# Nanobody design against a Sphingobacterium YCII-related domain-containing protein

Target: MGKVKNANLGKEIVEHGANNASVGESYDENLAKSLGADDYGMKNYFLVVLKTGENKTTDKEFINTGFRGHMDNMGKLVKDGKLVVAGPFGKNTDQFRGIFILQNLKDMEEAKAVVDTDPAVKAGLLGYSIYPWYGSAALPMYLPYSEKISKAKP

Starting nanobody (numbered sequentially, not by an antibody scheme): QVQLVESGGGLVQAGGTLKLSCAASGSIDDLYSMAWYRQAPGKQRELVASIYDYGYETYADSVKGRFTISKDNAENTLYLRMNSLKPEDTAVYYCKAHEIGVGGSVDYWGQGTQVTVSS

The predicted pose of the binder on its target:
């Protein structure tokens, strides 16, 4: 008695070709719908490139207030389901500080509005550019695991 | 690679002040962050303060208002000024640098400097 793993799921998406019975090759329609995937397993996001802002202040309290607000705002956006990826750039000469990947936003205008709520952006400590970005609809699935693999915050 | 050497530790009475230094063997401009950690006997190493390349500073609650982190990029040196010292601040203090580069990140650690606060 053999395999059950590709019972009904794989046949609905079968393109003409060999049936691959290995784990992970069956199409999962319910998962695809829940993630908002198109026929290619993809969806649209907004990629934000965070940059050094034009406010060059050396006022430590101002800087700390802005970046504390930045950290809090990222937490809020994750909780609200809007921020999927955040991470700093490494060493570079382009003044690029980090990226966000945003989801569940209707258009560029809404994406700009979300980024403009960031206290570090409001304070001019960070600038940004935003681009539509086409990526795997499965991208947010890593989020439940990210805390489990972290001993400390960066 | 970056080598870090701490100095400035010692014995001080409660209420006193010390300034720790951490000399880096190369430029600290390119580091994502630098930090001071401390470890008391029998305890885990804990974060005391951090400073990021964009100027953001963080402090453990136990040291806020008493300790100040700073750096001098021209001298490639990280500092920790410790005011109003308490016996609970007694520990080996370590300098840490965090570099983000190709293939991931690297932490560099100093060998530590002892701070002892007598009551």
């Amino acid at each position: 008695m053999g395999k059950v793993k590709n019972a009904n799921l794989g046949k609905e998406i079968v393109e003409h070709g060999a049936n691959n019975a290995s784990v992970g090759e069956s199409y999962d329609e319910n998962l695809a719908k829940s993630l908002g995937a198109d026929d290619y397993g993809m969806k649209n996001y907004f990629l934000v490139v965070l940059k050094t802002g034009e406010n060059k202040t050396t006022d430590k309290e101002f800087i700390n207030t802005g970046f504390r607000g930045h950290m809090d705002n990222m937490g809020k956006l994750v909780k609200d389901g809007k921020l999927v990826v955040a991470g700093p750039f490494g060493k570079n000469t382009d003044q690029f500080r980090g990226i966000f990947i945003l989801q569940n936003l209707k258009d560029m205008e809404e994406a700009k509005a979300v980024v403009d709520t960031d206290p570090a952006v409001k304070a001019g400590l960070l600038g940004y550019s935003i681009y539509p970005w086409y990526g795997s609809a499965a991208l947010p699935m890593y989020l439940p695991y990210s805390e489990k693999i972290s001993k400390a915050k960066p | 690679q970056v080598q870090l050497v701490e100095s400035g530790g010692g014995l001080v009475q409660a209420g006193g002040t010390l300034k720790l230094s951490c000399a880096a063997s190369g430029s600290i401009d390119d580091l994502y962050s630098m930090a001071w950690y401390r470890q008391a006997p029998g305890k885990q190493r804990e974060l005391v303060a951090s400073i990021y390349d964009y100027g953001y500073e963080t402090y453990a609650d136990s040291v806020k208002g008493r300790f100040t982190i700073s750096k001098d990029n021209a001298e490639n040196t990280l500092y920790l000024r410790m005011n109003s010292l308490k016996p609970e601040d007694t520990a080996v203090y370590y300098c840490k640098a965090h570099e983000i580069g190709v293939g991931g990140s690297v932490d560099y650690w100093g060998q530590g400097t002892q701070v002892t606060v007598s009551s």

All structures and outcomes here reflect how a computational model saw the interface, and none was measured in a lab.

## 1. Y54N and G55L

Two CDR2 mutations, Y54N and G55L, gave a predicted loss against the starting design, which remained the template. Binder Tyr54 had rested against the target's helical Phe67, while Gly55 only grazed target Ile63 and Asn64. The mutant could not be placed reliably. Asparagine may have covered Phe67 poorly, or leucine may have crowded the helix.

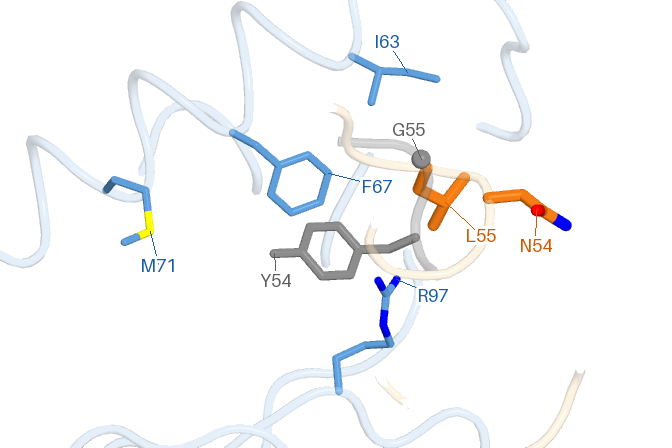
G55L and Y54N with target Ile63, Phe67, Met71 and Arg97; old side chains are gray, new ones orange and target residues blue. In every panel, a dashed line is a polar contact in that particular model; the discussion ignores those that don't recur across predictions.

## 2. Y32H and E57N

Pairing Y32H in CDR1 with E57N in CDR2 brought a large predicted loss. Binder Tyr32 had leaned on Pro88 in a target strand, and Glu57 had formed a salt bridge with target Lys60 and a backbone hydrogen bond to Asn64. No dependable pose emerged. Histidine offers proline a smaller, more polar ring, and asparagine cannot form a salt bridge, so either could have contributed.

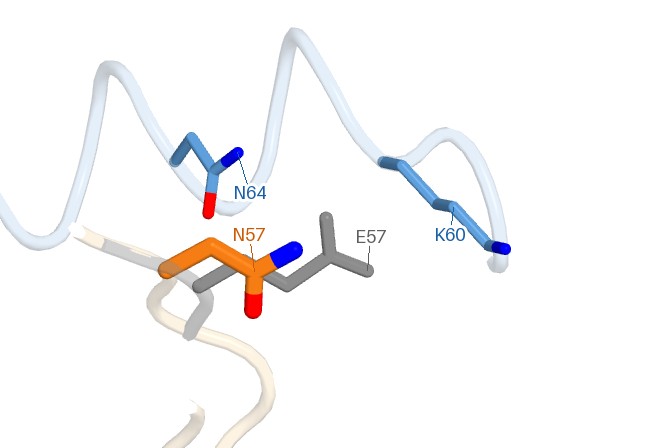
E57N beside target Lys60 and Asn64.

## 3. Y54F and E57W

The Y54F and E57W mutant was a predicted gain and became the template. Binder Phe54 kept the contact with target Phe67, suggesting that the hydroxyl was dispensable. Trp57 gave up the salt bridge but lay against target Lys60, Glu61 and Asn64, preserving the backbone hydrogen bond, while binder Tyr56 stopped packing against Asn64. The broad indole may have helped by covering the aliphatic parts of these polar side chains, though neither mutation was tested alone.

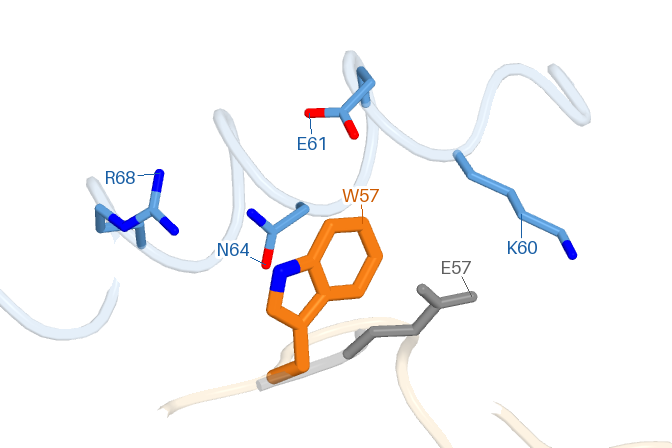
E57W with target Lys60, Glu61, Asn64 and Arg68.

## 4. Y32D and G55A

A large predicted loss followed Y32D and G55A. The binding mode became uncertain. Aspartate replaced the binder's ring on target Pro88 with a short, charged group, a poor match for proline. Alanine added only a methyl near target Ile63, but could have strained CDR2 if the loop needed glycine's backbone freedom.

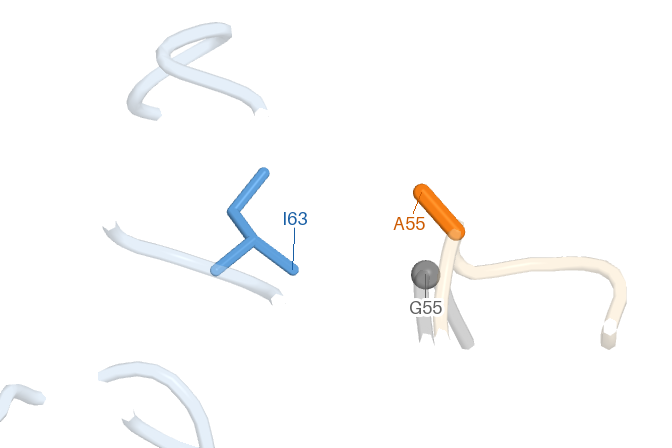
G55A near target Ile63, with the mutant laid onto the template's pose.

## 5. F54Y and G55Y

Combining F54Y with G55Y produced a large predicted loss. The model found no convincing placement. Binder Tyr54 had already sat against target Phe67 in the starting design, which made the bulky ring at 55, where glycine had just brushed Ile63 and Asn64, the likelier cause. The pair did not prove this.

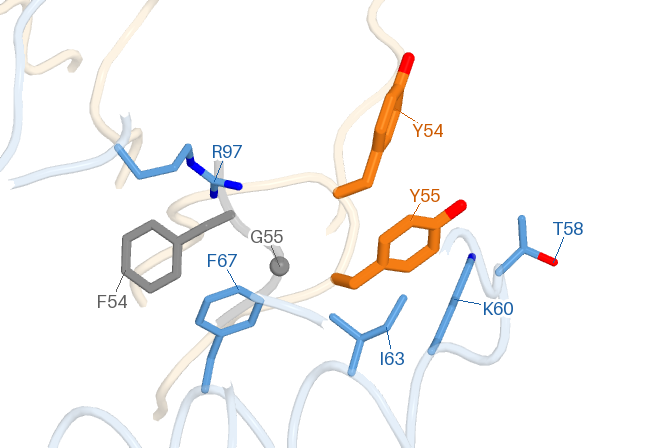
G55Y and F54Y with target Thr58, Lys60, Ile63, Phe67 and Arg97.

## 6. Y56H and I100T

For Y56H in CDR2 with I100T in CDR3, the result was a large predicted loss. Binder Tyr56 had spanned Phe67, Arg68 and Met71 on the target helix, and Ile100 had touched Gly90 in a target loop. Both replacements were smaller and more polar, plausibly weakening two nonpolar contacts at once, and the pose was left unresolved.

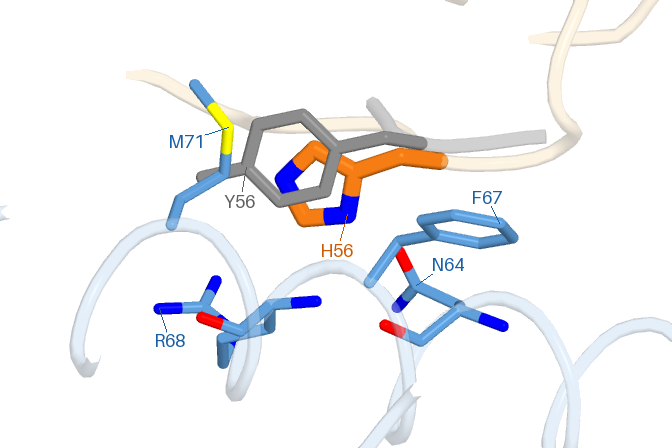
Y56H with target Asn64, Phe67, Arg68 and Met71.

## 7. D30F and Y32V

Changing CDR1 with D30F and Y32V led to a large predicted loss. Binder Asp30 had both packed against and paired its charge with target Lys91. Phenylalanine could not keep that charge pair, and valine probably had less reach toward target Pro88 than tyrosine. Without a trustworthy pose, these remained inferences.

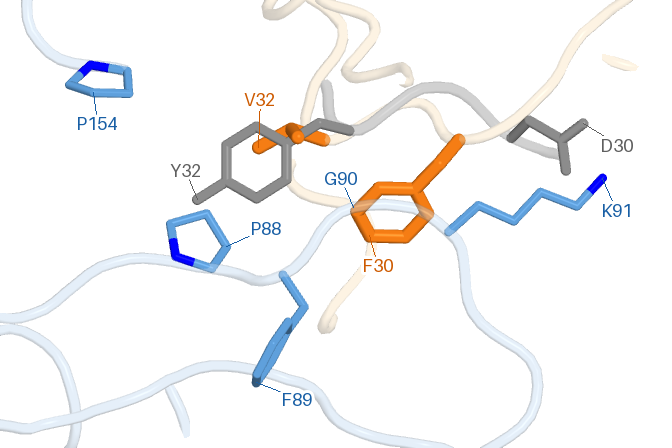
D30F and Y32V with target Pro88, Phe89, Gly90, Lys91 and Pro154.

## 8. Y32F and Y56I

Y32F together with Y56I also came out as a large predicted loss. The mutant had no well-defined pose. Phenylalanine retained the ring that had met target Pro88, so that contact offered no obvious explanation. Isoleucine branches close to the backbone and may have fitted poorly against target Phe67, Arg68 and Met71, but the missing hydroxyl at binder position 32 could also have mattered.

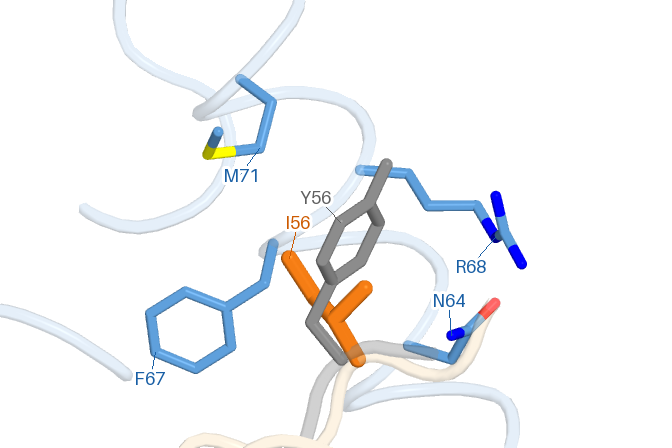
Y56I beside target Asn64, Phe67, Arg68 and Met71.

## 9. F54E and W57E

With F54E and W57E, the binder suffered a large predicted loss. The rings that had covered target Phe67 and the Lys60, Glu61 and Asn64 patch were gone, and no reliable pose remained. Glu57 had been workable in the starting design, so a charge facing nonpolar Phe67 probably added to the cost of giving up tryptophan.

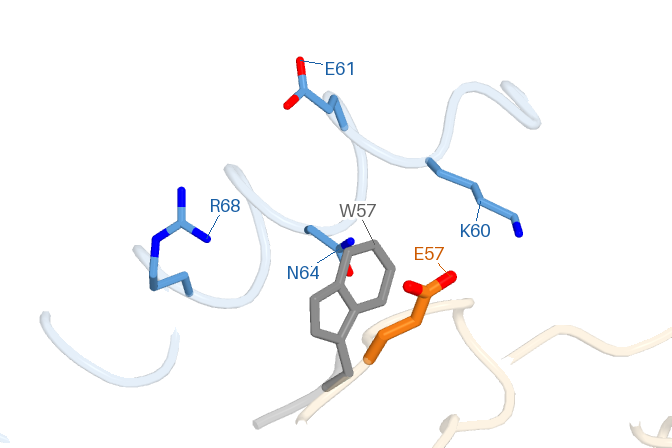
W57E with target Lys60, Glu61, Asn64 and Arg68.

## 10. D30P and Y52L

The mutations D30P in CDR1 and Y52L in CDR2 amounted to a large predicted loss. Proline removed the charge facing target Lys91 and may have distorted the loop. Leucine lacked the hydroxyl with which binder Tyr52 had presumably made its hydrogen bond to the backbone of Pro154, the target's last residue. The model could not settle on a complex.

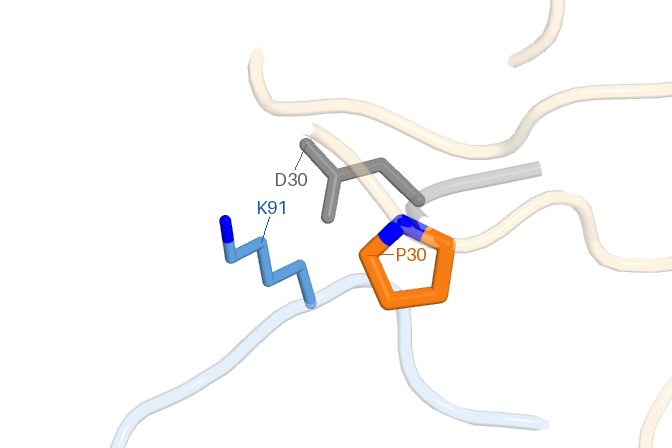
D30P beside target Lys91.

## 11. Y56I and I100F

When Y56I was paired with I100F, a large predicted loss resulted. The placement was again doubtful. Two losing mutants now shared Ile56, hinting that it suited the surface around target Phe67 and Met71 poorly. A phenyl ring at binder position 100 might also have been too bulky against target Gly90.

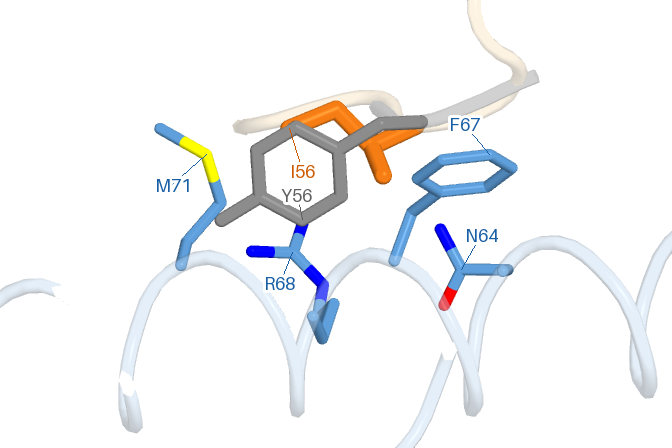
Y56I with target Asn64, Phe67, Arg68 and Met71.

## 12. Y56L and G104S

Y56L, with G104S in CDR3, delivered a predicted gain, and both mutations entered the template. Binder Leu56 held on to target Phe67 and Arg68, though not Met71. Binder Trp57 added a backbone hydrogen bond to Arg68, and Ile100 reached Pro88. Leucine branches farther out than isoleucine and may have let the binder settle better against the helix. Position 104 made no consistent target contact before or after, but an indirect contribution could not be excluded.

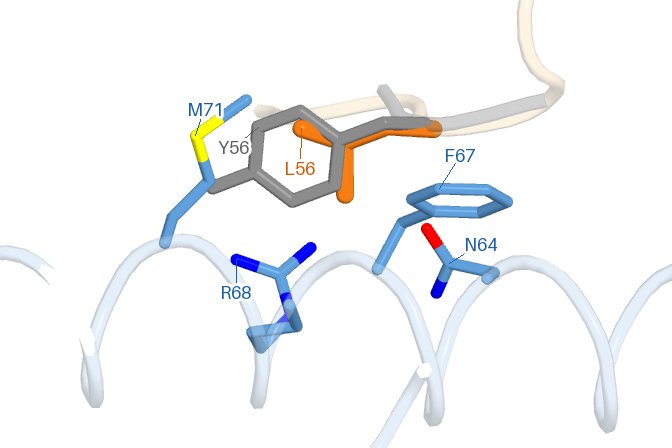
Y56L with target Asn64, Phe67, Arg68 and Met71.

## 13. T58I and H98F

A predicted gain came from T58I in CDR2 and H98F in CDR3, making this mutant the template. Binder Thr58 had skimmed target Arg68, whereas Ile58 had no lasting contact. Phe98 sat against target Pro154 as histidine had, while binder Tyr52 ceased packing there but kept its hydrogen bond. A less polar ring may suit proline better, although the contacts did not clearly explain the gain or separate the two mutations.

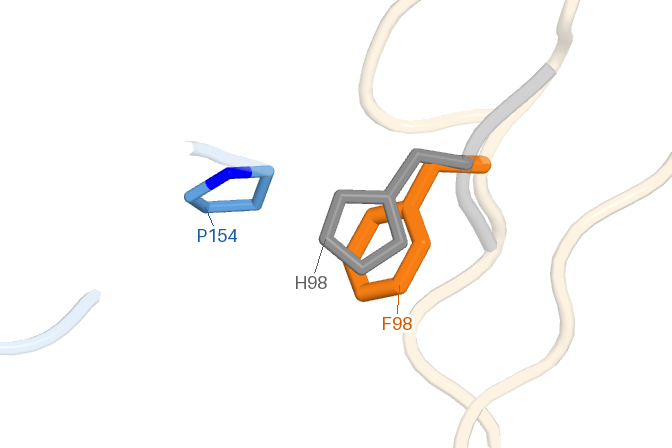
H98F beside target Pro154.

## 14. Y52F and L56S

Introducing Y52F and L56S caused a large predicted loss. Phenylalanine could not supply binder Tyr52's hydrogen bond to the backbone of target Pro154. Small, polar serine seemed a poor substitute for Leu56, which in this template touched target Met71 as well as Phe67 and Arg68. No credible pose was found.

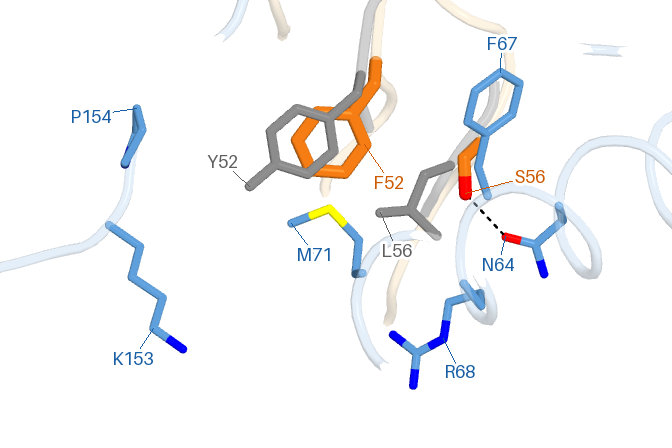
L56S and Y52F with target Asn64, Phe67, Arg68, Met71, Lys153 and Pro154.

## 15. W57S and F98I

The W57S and F98I mutant showed a large predicted loss. Binder Ser57 kept the backbone hydrogen bond to target Arg68 but lost the one to Asn64, along with all of tryptophan's packing against Lys60, Glu61 and Asn64. Ile98 still touched target Pro154, although binder Tyr32, which had done so in the template, no longer did. Reduced coverage at both sites probably contributed.

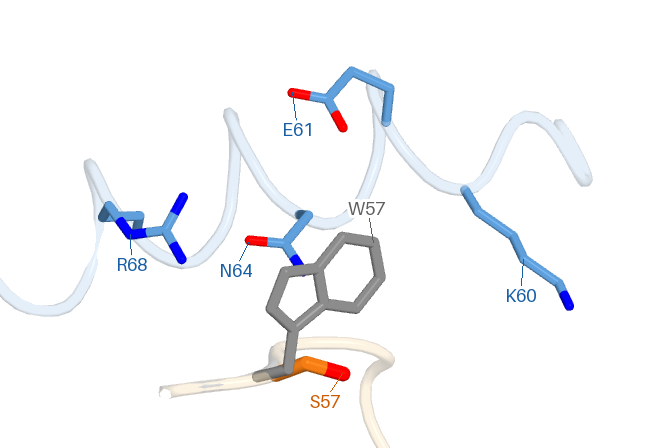
W57S with target Lys60, Glu61, Asn64 and Arg68.

## 16. F54E and F98H

F54E combined with F98H registered a large predicted loss. The binder's position could not be established. Histidine had contacted target Pro154 in earlier templates, so its return was unlikely to be the whole explanation. As in mutant 9, glutamate put a charge where a ring had met target Phe67.

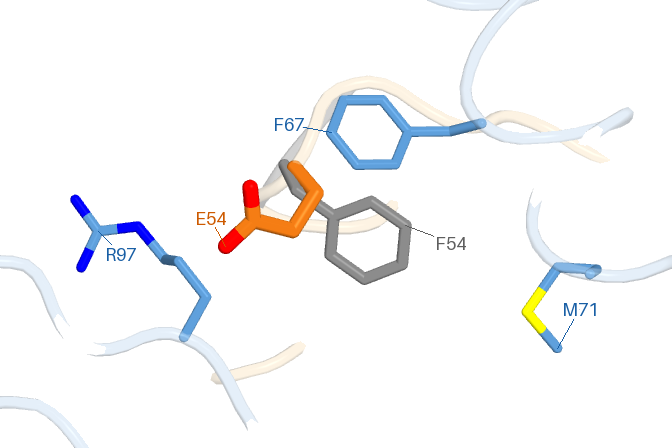
F54E with target Phe67, Met71 and Arg97.

## Final design

Mutant 13 was the best overall, carrying Y54F, Y56L, E57W, T58I, H98F and G104S. It represented a large predicted gain over the start, with moderate confidence in the modelled interface.

Final sequence: QVQLVESGGGLVQAGGTLKLSCAASGSIDDLYSMAWYRQAPGKQRELVASIYDFGLWIYADSVKGRFTISKDNAENTLYLRMNSLKPEDTAVYYCKAFEIGVGSSVDYWGQGTQVTVSS

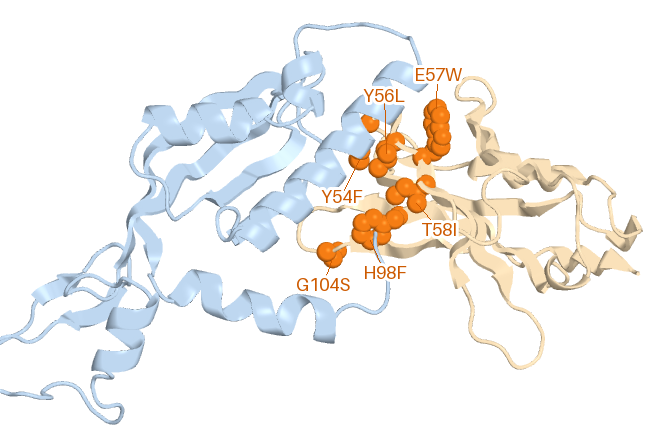
The whole final complex, with the target pale blue, the binder pale orange and side chains that differ from the start as orange spheres.

## What the target wants

The predictions favored a largely nonpolar CDR2 along the target helix. This meant an aromatic ring at binder position 54 against Phe67, leucine at 56 against Phe67, Arg68 and Met71, and tryptophan at 57 across Lys60, Glu61 and Asn64, with backbone hydrogen bonds to Asn64 and Arg68.

Elsewhere, they favored binder Tyr32 against target Pro88 and Pro154, Phe98 against Pro154, Ile100 against Pro88 and Gly90, and Tyr52 for its hydrogen bond to Pro154. Binder Asp30 stayed against target Lys91, although the final model lacked their salt bridge. Binder Ile58 and Ser104 had no clear interface role.

The predictions disfavored any side chain tried at binder position 55, asparagine or glutamate at 54, isoleucine or polar replacements at 56, small residues at 57, and replacing Asp30, Tyr32, Tyr52 or Ile100. Because every mutant carried two mutations, these preferences remained tentative for any single position.